# A nanobody against ribonuclease P protein

Our target is the protein component of ribonuclease P from Corynebacterium.

Target sequence: MLPSKHRLRSSAAFGLTVKRGRKKGSKSVVVYVYEPHTPPLITTGGPRVGLVVSKGVGNSVVRHNVARTIRAAMRNVLEDPAGVELKETHNIVIRALPHSAQASTREVEKDVRSCLRRILQR

Starting nanobody, numbered sequentially along the chain: EVQLVESGGGLVQTGDSLRLSCAASGSGATLRNAAWFRQAPGKQRELVARVNHYDDTEYADFAKVRFTISRDTAKQTVYLQMSSLRPEDTAVYYCAVRQFGKRYWGQGTQVTVSS

This is the structural model for those sequences.
């Protein structure tokens, strides 16, 4: 779904983003954004995005569908940021909340954009 | 890799209608975020209309009543239907697509509206 250049791959990067990133919540998701103080030597193709969909969201079928919905929403944000000031150095983690099991891609996208705007407005 | 080819331009008279087409090709090409822009001689390129992945549309004020953007994903084509054309609509019209933060442009098609 997301191109490989936009995938957050290492568990260390996931952990750092959740631990040290700025976060904002919404009805369907929590979004974390971290910008490393020392940019990595290989920073190509835009921000990197990872997902966390825990068992609290539902069974494996539900979690797969939620992950697909969140990836589609984030793809739309990456294709058209529309005033969200994303940087190639950003590491982003999106954590699903239980409501995401009933949320449309449009609703999740609205929530993701709201969270990103509030995180990045400073 | 994404290639856009506009067609349908030409010389028309005031009050005429004209339909522009934009064919998308190339590996991974998509029309999820497509737009038409125009540029008159000596002026900056300006938005005419755009359509997003939800089929939401946005129009410039001059186009809101007279122009319609549409998309046929099966044909990988986006259209601009122009009606009630005026001499001030004379411009080169460009198709644009946005994919993952990059915007791709066609080479443009000339529309000339005579009195």
């Amino acid at each position: 779904m997301l191109p490989s250049k936009h995938r957050l791959r290492s568990s260390a990067a996931f952990g750092l983003t959740v631990k040290r990133g700025r976060k904002k919540g919404s009805k369907s998701v929590v979004v974390y954004v971290y910008e490393p103080h020392t940019p990595p030597l290989i920073t190509t193709g835009g921000p990197r995005v990872g997902l966390v969909v825990s068992k609290g969201v539902g069974n494996s079928v539900v979690r797969h569908n939620v992950a697909r919905t969140i990836r589609a929403a984030m793809r739309n944000v990456l294709e058209d940021p529309a005033g969200v000031e994303l940087k190639e150095t950003h590491n982003i983690v999106i954590r699903a909340l239980p409501h995401s099991a009933q949320a449309s891609t449009r609703e999740v996208e609205k929530d993701v954009r709201s969270c990103l705007r509030r995180i990045l407005q400073r | 890799e994404v290639q856009l080819v506009e067609s349908g331009g030409g010389l028309v008279q005031t009050g005429d209608s004209l339909r522009l087409s934009c064919a998308a090709s190339g590996s991974g090409a998509t029309l999820r975020n497509a737009a038409w822009f125009r540029q008159a001689p000596g002026k900056q390129r300006e938005l005419v209309a755009r359509v997003n992945h939800y089929d939401d549309t946005e129009y410039a004020d001059f186009a809101k009543v007279r122009f319609t953007i549409s998309r046929d994903t099966a044909k990988q084509t986006v259209y601009l239907q122009m009606s009630s054309l005026r001499p001030e609509d004379t411009a080169v019209y460009y198709c644009a697509v946005r994919q993952f933060g990059k915007r791709y442009w066609g080479q443009g098609t000339q529309v000339t509206v005579s009195s």

Every structure and outcome here is a model's prediction rather than a laboratory measurement.

## Around the target's Glu79 and N-terminal loop

Our first candidate carries N33H, in the binder's CDR1, where Asn33 hydrogen-bonds to target Glu79. Predicted binding is essentially unchanged. Histidine keeps that bond and rests against target Glu79 and Asp80, but the added contact seems to count for little. The starting design remains the incumbent, our best so far.

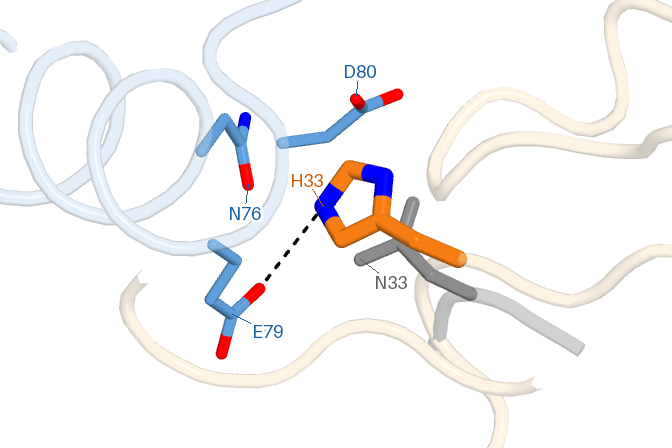
N33H near target Glu79 and Asp80, with the old side chain gray, the new one orange and target residues blue. Each close-up shows one of several predicted models, with close polar atoms joined by dashes; some don't hold up in repeat predictions, and the text doesn't count them.

Now take G101T, in CDR3. The glycine shares a backbone hydrogen bond with target Leu78. Predicted affinity increases greatly, and this becomes the incumbent. Threonine trades that bond for packing against target His6 and Leu78, while binder Arg98 now bonds to the Leu78 backbone and binder Asn33 shifts to the backbone of target Glu79. The side chain probably fills space that glycine leaves empty.

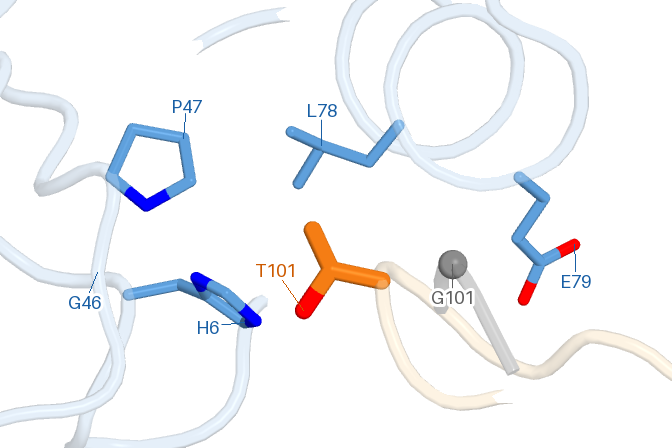
G101T beside target His6 and Leu78.

Next door, F100Y adds a hydroxyl to a ring that touches target Leu2, Pro3, His6 and Arg75, while the residue's backbone bonds to target Glu79. Predicted binding is improved, so we carry tyrosine forward. It keeps those contacts except Leu2 and adds none, which leaves the gain unexplained.

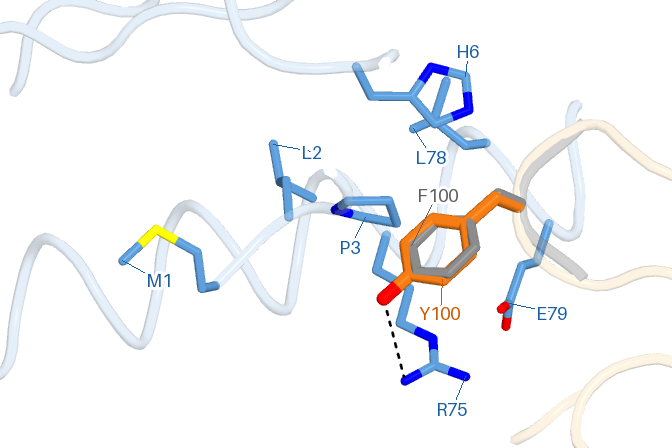
F100Y among target Leu2, Pro3, His6 and Arg75.

What about Y100N with T101D? Binder Tyr100 lies against target Pro3, His6 and Arg75, and binder Thr101 against His6 and Leu78. The predicted loss is large. The nanobody cannot be placed reliably, so we have no new contacts to read. Small polar or charged groups may be poor substitutes for that packing.

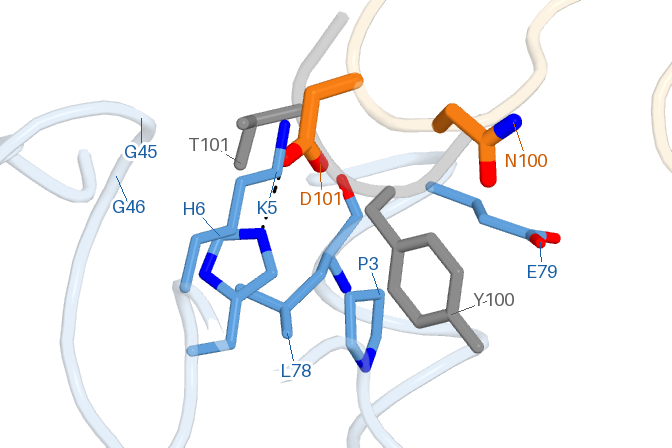
Y100N and T101D with target Pro3, His6 and Leu78.

Another candidate pairs R32K with Y100F, changing the ring beside target Pro3 again. In CDR1, Arg32 leans on target Arg75 despite their like charges, hydrogen-bonds to Asn76 and forms a salt bridge with Glu79. Predicted binding is much weaker. Phenylalanine recovers its earlier contacts, but lysine retains only the unfavorable proximity to Arg75. The drop exceeds the earlier difference between the rings, suggesting that arginine's branched, bond-donating tip matters.

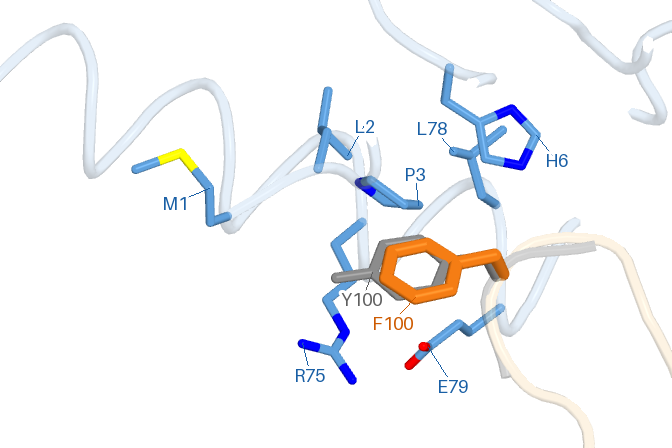
Y100F among target Leu2, Pro3, His6 and Arg75.

With Y100T, a short side chain replaces the ring that meets target Pro3, His6 and Arg75. Predicted affinity decreases. Threonine keeps the backbone bonds, touches target Pro3, His6 and Leu78, and even hydrogen-bonds to His6. It no longer reaches Arg75, however, so the ring's breadth is probably worth more.

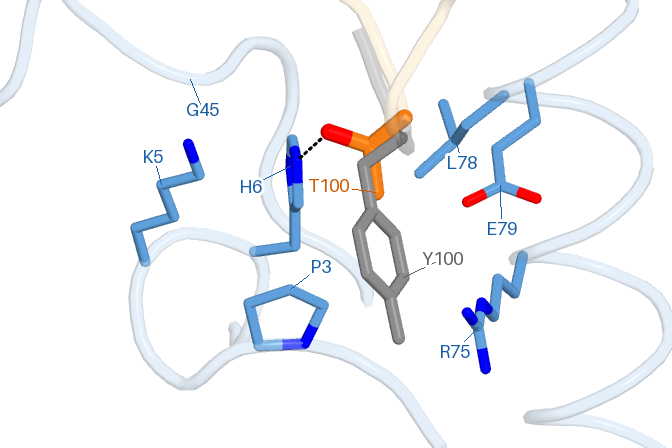
Y100T with target Pro3, His6, Arg75 and Leu78.

## The target's Arg106 helix and the Glu79 patch

We move to CDR2 for H53V and Y54W. Binder His53 hydrogen-bonds to target Asn76 and Glu109; binder Tyr54 lies along target Arg106 and Glu109, bonding to the latter. Together they give a predicted gain, and both enter the incumbent. Valine only grazes Asn76, while tryptophan preserves tyrosine's contacts and extends to target Thr105. Wider coverage of the helix may help, though this pair alone cannot assign credit.

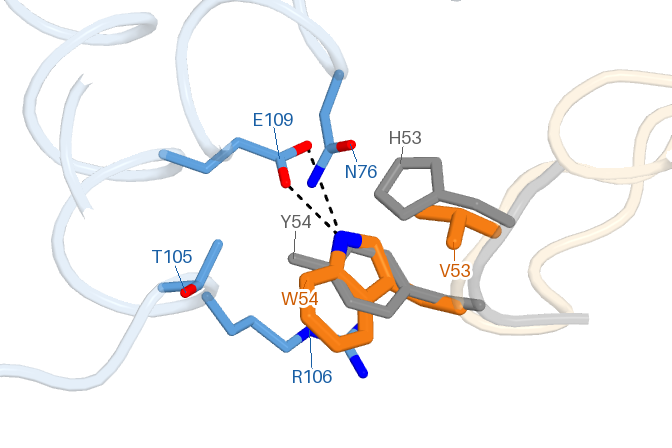
H53V and Y54W with target Asn76, Thr105, Arg106 and Glu109.

Back in CDR3, Y100E and T101S replace the residues covering target Pro3, His6, Arg75 and Leu78. Predicted binding is sharply reduced. Serine hydrogen-bonds to His6, but glutamate hardly reaches target Lys5 and Glu79, and binder Asn33, Asn52 and Arg98 lose hydrogen bonds. Lost packing and an acid near Glu79 are both plausible causes.

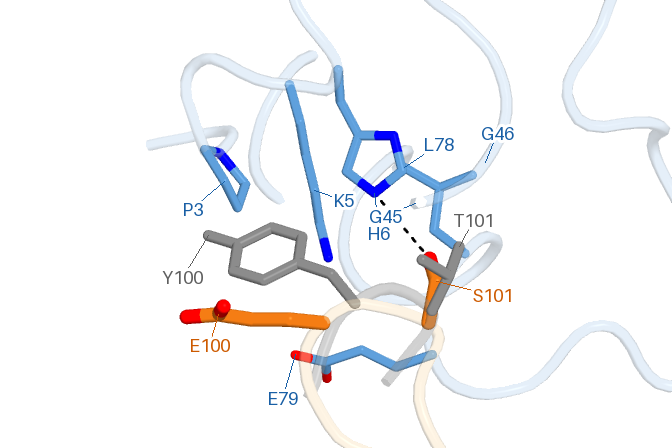
Y100E and T101S with target Lys5, His6 and Glu79.

The replacement N33M revisits the binder asparagine, which now touches target Glu79 and bonds to its backbone. Predicted affinity holds about level, and the incumbent stays. Methionine gives up the bond but lies against target Glu79 and Asp80, perhaps an even exchange.

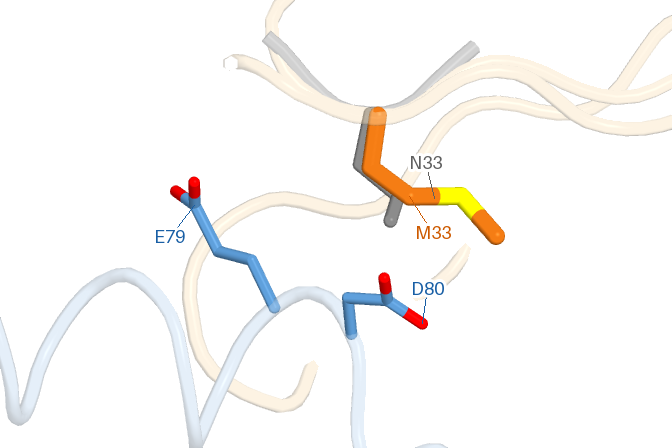
N33M beside target Glu79 and Asp80.

Consider R98G, in CDR3. This arginine bonds to the backbone of target Leu78 and rests on Glu79 and Pro81. We get a predicted loss. Glycine scarcely meets Glu79, and binder Asn33 and Asn52 lose hydrogen bonds too, so the arginine may brace the surrounding interface.

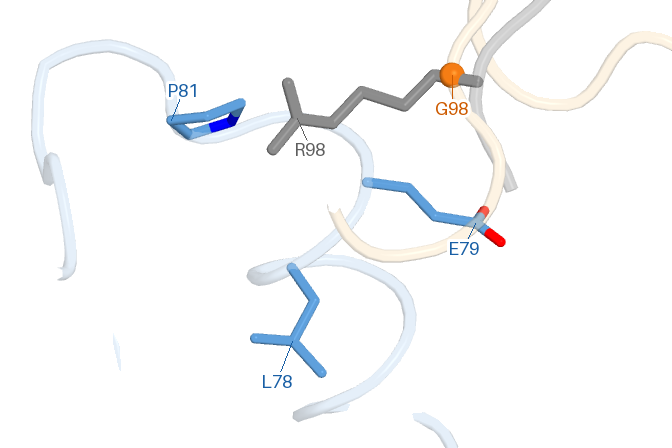
R98G with target Leu78, Glu79 and Pro81.

In CDR2, V53T comes with D56F. Binder Val53 just brushes target Asn76, and binder Asp56 forms a salt bridge with target Arg106. Predicted binding is weaker. Threonine is as marginal as valine, and phenylalanine finds no lasting partner. The missing salt bridge is the likelier cause, although neither replacement is tested alone.

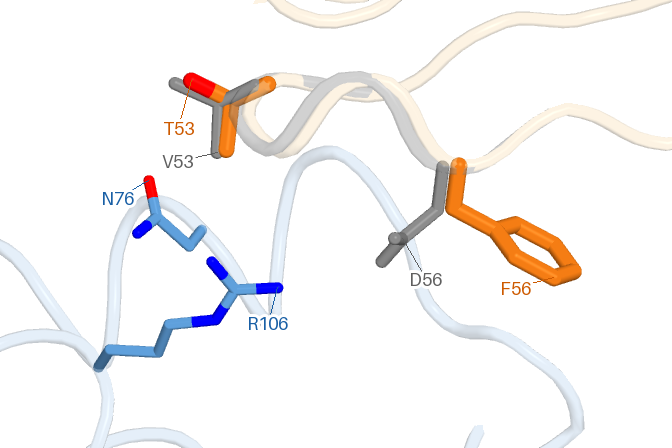
V53T and D56F with target Asn76 and Arg106.

Over in CDR1, T30W enlarges a residue that only skims target Arg75. Predicted binding is about the same, so threonine stays. Tryptophan makes no stable contact with the target, suggesting that this position is peripheral.

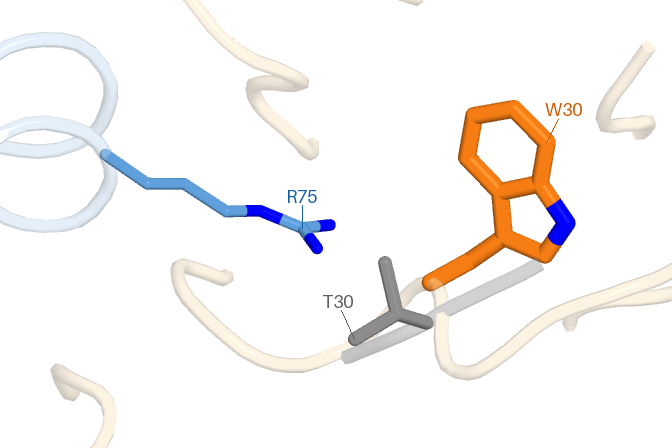
T30W near target Arg75.

Suppose we combine Y100M and T101V, putting nonpolar side chains where the incumbent meets target Pro3, His6, Arg75 and Leu78. Predicted affinity decreases steeply. All that packing survives, but position 100 loses its backbone bonds to target Glu79, and binder Asn33 and Arg98 lose theirs to the target backbone. Nonpolar contact apparently cannot replace this network.

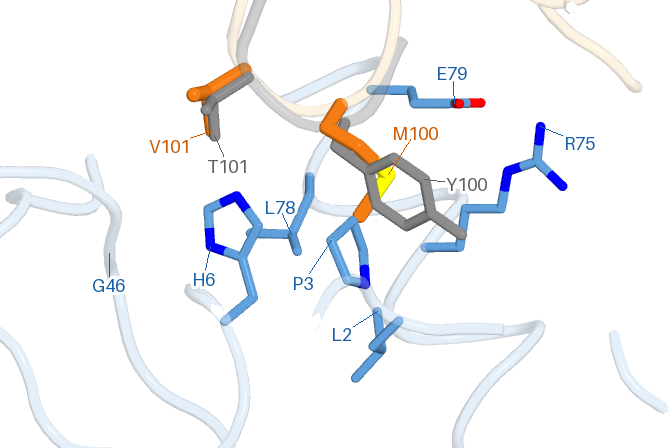
Y100M and T101V with target Pro3, His6, Leu78 and Glu79.

Now W54Y restores the original ring where tryptophan spans target Thr105, Arg106 and Glu109. Predicted binding is reduced. Tyrosine hydrogen-bonds to target Asn76 and Glu109 but misses Thr105, and binder Asn52 loses its bond to target Asp80. With binder Val53 held constant, we see that tryptophan itself contributes, probably through its larger surface.

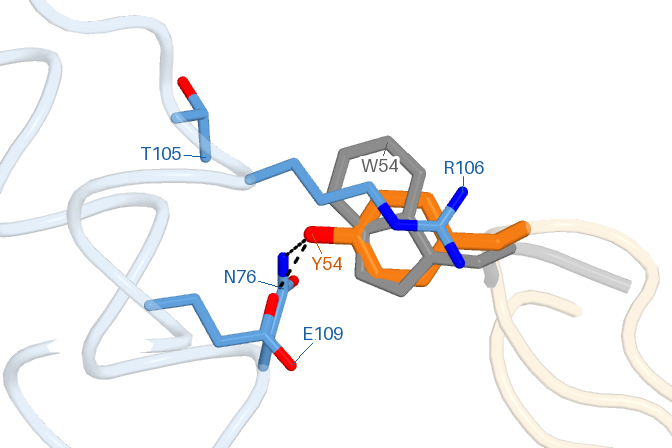
W54Y with target Asn76, Thr105, Arg106 and Glu109.

## The target's acidic pair, Glu79 and Asp80

Here Q99E accompanies Y100L. Binder Gln99 lightly contacts target Glu79, while the tyrosine bonds to it through its backbone and covers Pro3, His6 and Arg75. The result is a predicted loss. The new glutamate puts like charge near Glu79; leucine touches target Pro3, Leu78 and Glu79 but lacks the backbone bonds. Either replacement could be responsible.

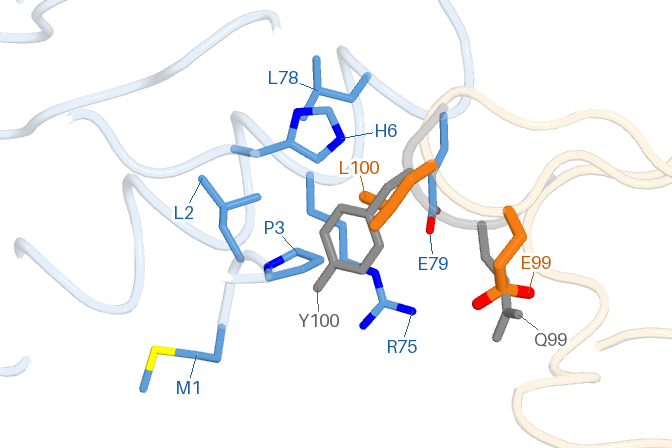
Q99E and Y100L with target Pro3, Leu78 and Glu79.

On its own, Y100E puts an acid in place of the ring against target Pro3, His6 and Arg75. Predicted binding is far weaker. Glutamate touches only Pro3, and binder Asn33, Asn52 and Arg98 again lose hydrogen bonds. This replacement suffices without T101S, likely because it removes packing and brings negative charge toward an acidic patch.

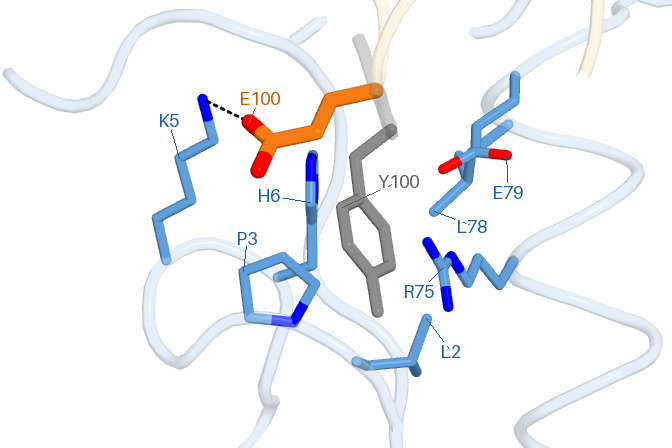
Y100E with target Pro3, His6, Arg75 and Glu79.

In CDR2, N52Y replaces an asparagine that nestles against target Asp80 and hydrogen-bonds to it. We see a large predicted loss. Tyrosine still touches Asp80, but the bond disappears, as do the salt bridges from binder Arg50 to Asp80 and from binder Asp56 to target Arg106. The bulky ring may displace the loop.

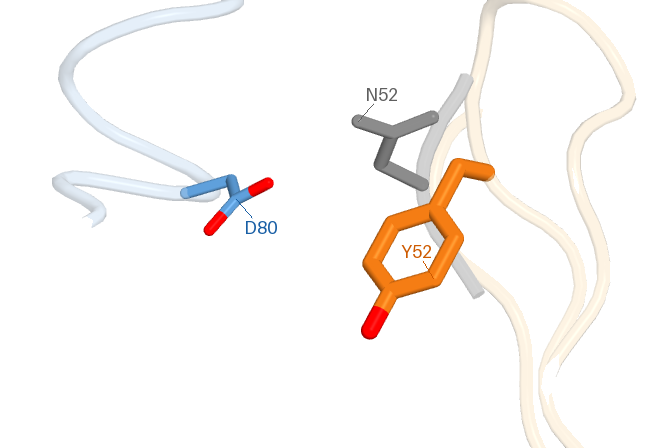
N52Y beside target Asp80.

## What this target wants

The best design overall carries H53V, Y54W, F100Y and G101T, and its predicted binding is much stronger than at the start.

Final sequence: EVQLVESGGGLVQTGDSLRLSCAASGSGATLRNAAWFRQAPGKQRELVARVNVWDDTEYADFAKVRFTISRDTAKQTVYLQMSSLRPEDTAVYYCAVRQYTKRYWGQGTQVTVSS

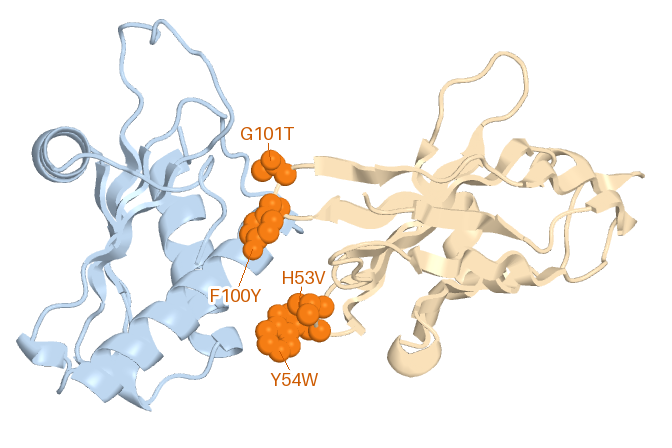
The final complex, with the target pale blue, the binder pale orange and side chains that differ from the start as orange spheres.

In the binder's CDR3, the predictions favor an aromatic at 100, preferably tyrosine, against target Pro3, His6 and Arg75, with its backbone bonded to Glu79. They also favor threonine at 101 and arginine at 98, both engaging target Leu78.

In CDR2, they favor tryptophan at 54 across the target helix, a compact asparagine at 52 that joins binder Arg50 at target Asp80, and probably aspartate at 56 opposite target Arg106. In CDR1, arginine at 32 appears worth keeping, while positions 30 and 33 tolerate the replacements tried.

The predictions argue against acids in CDR3 near target Glu79, losing the ring at 100, and bulk at 52. Added surface seems most useful where the surrounding network of hydrogen bonds and salt bridges holds together.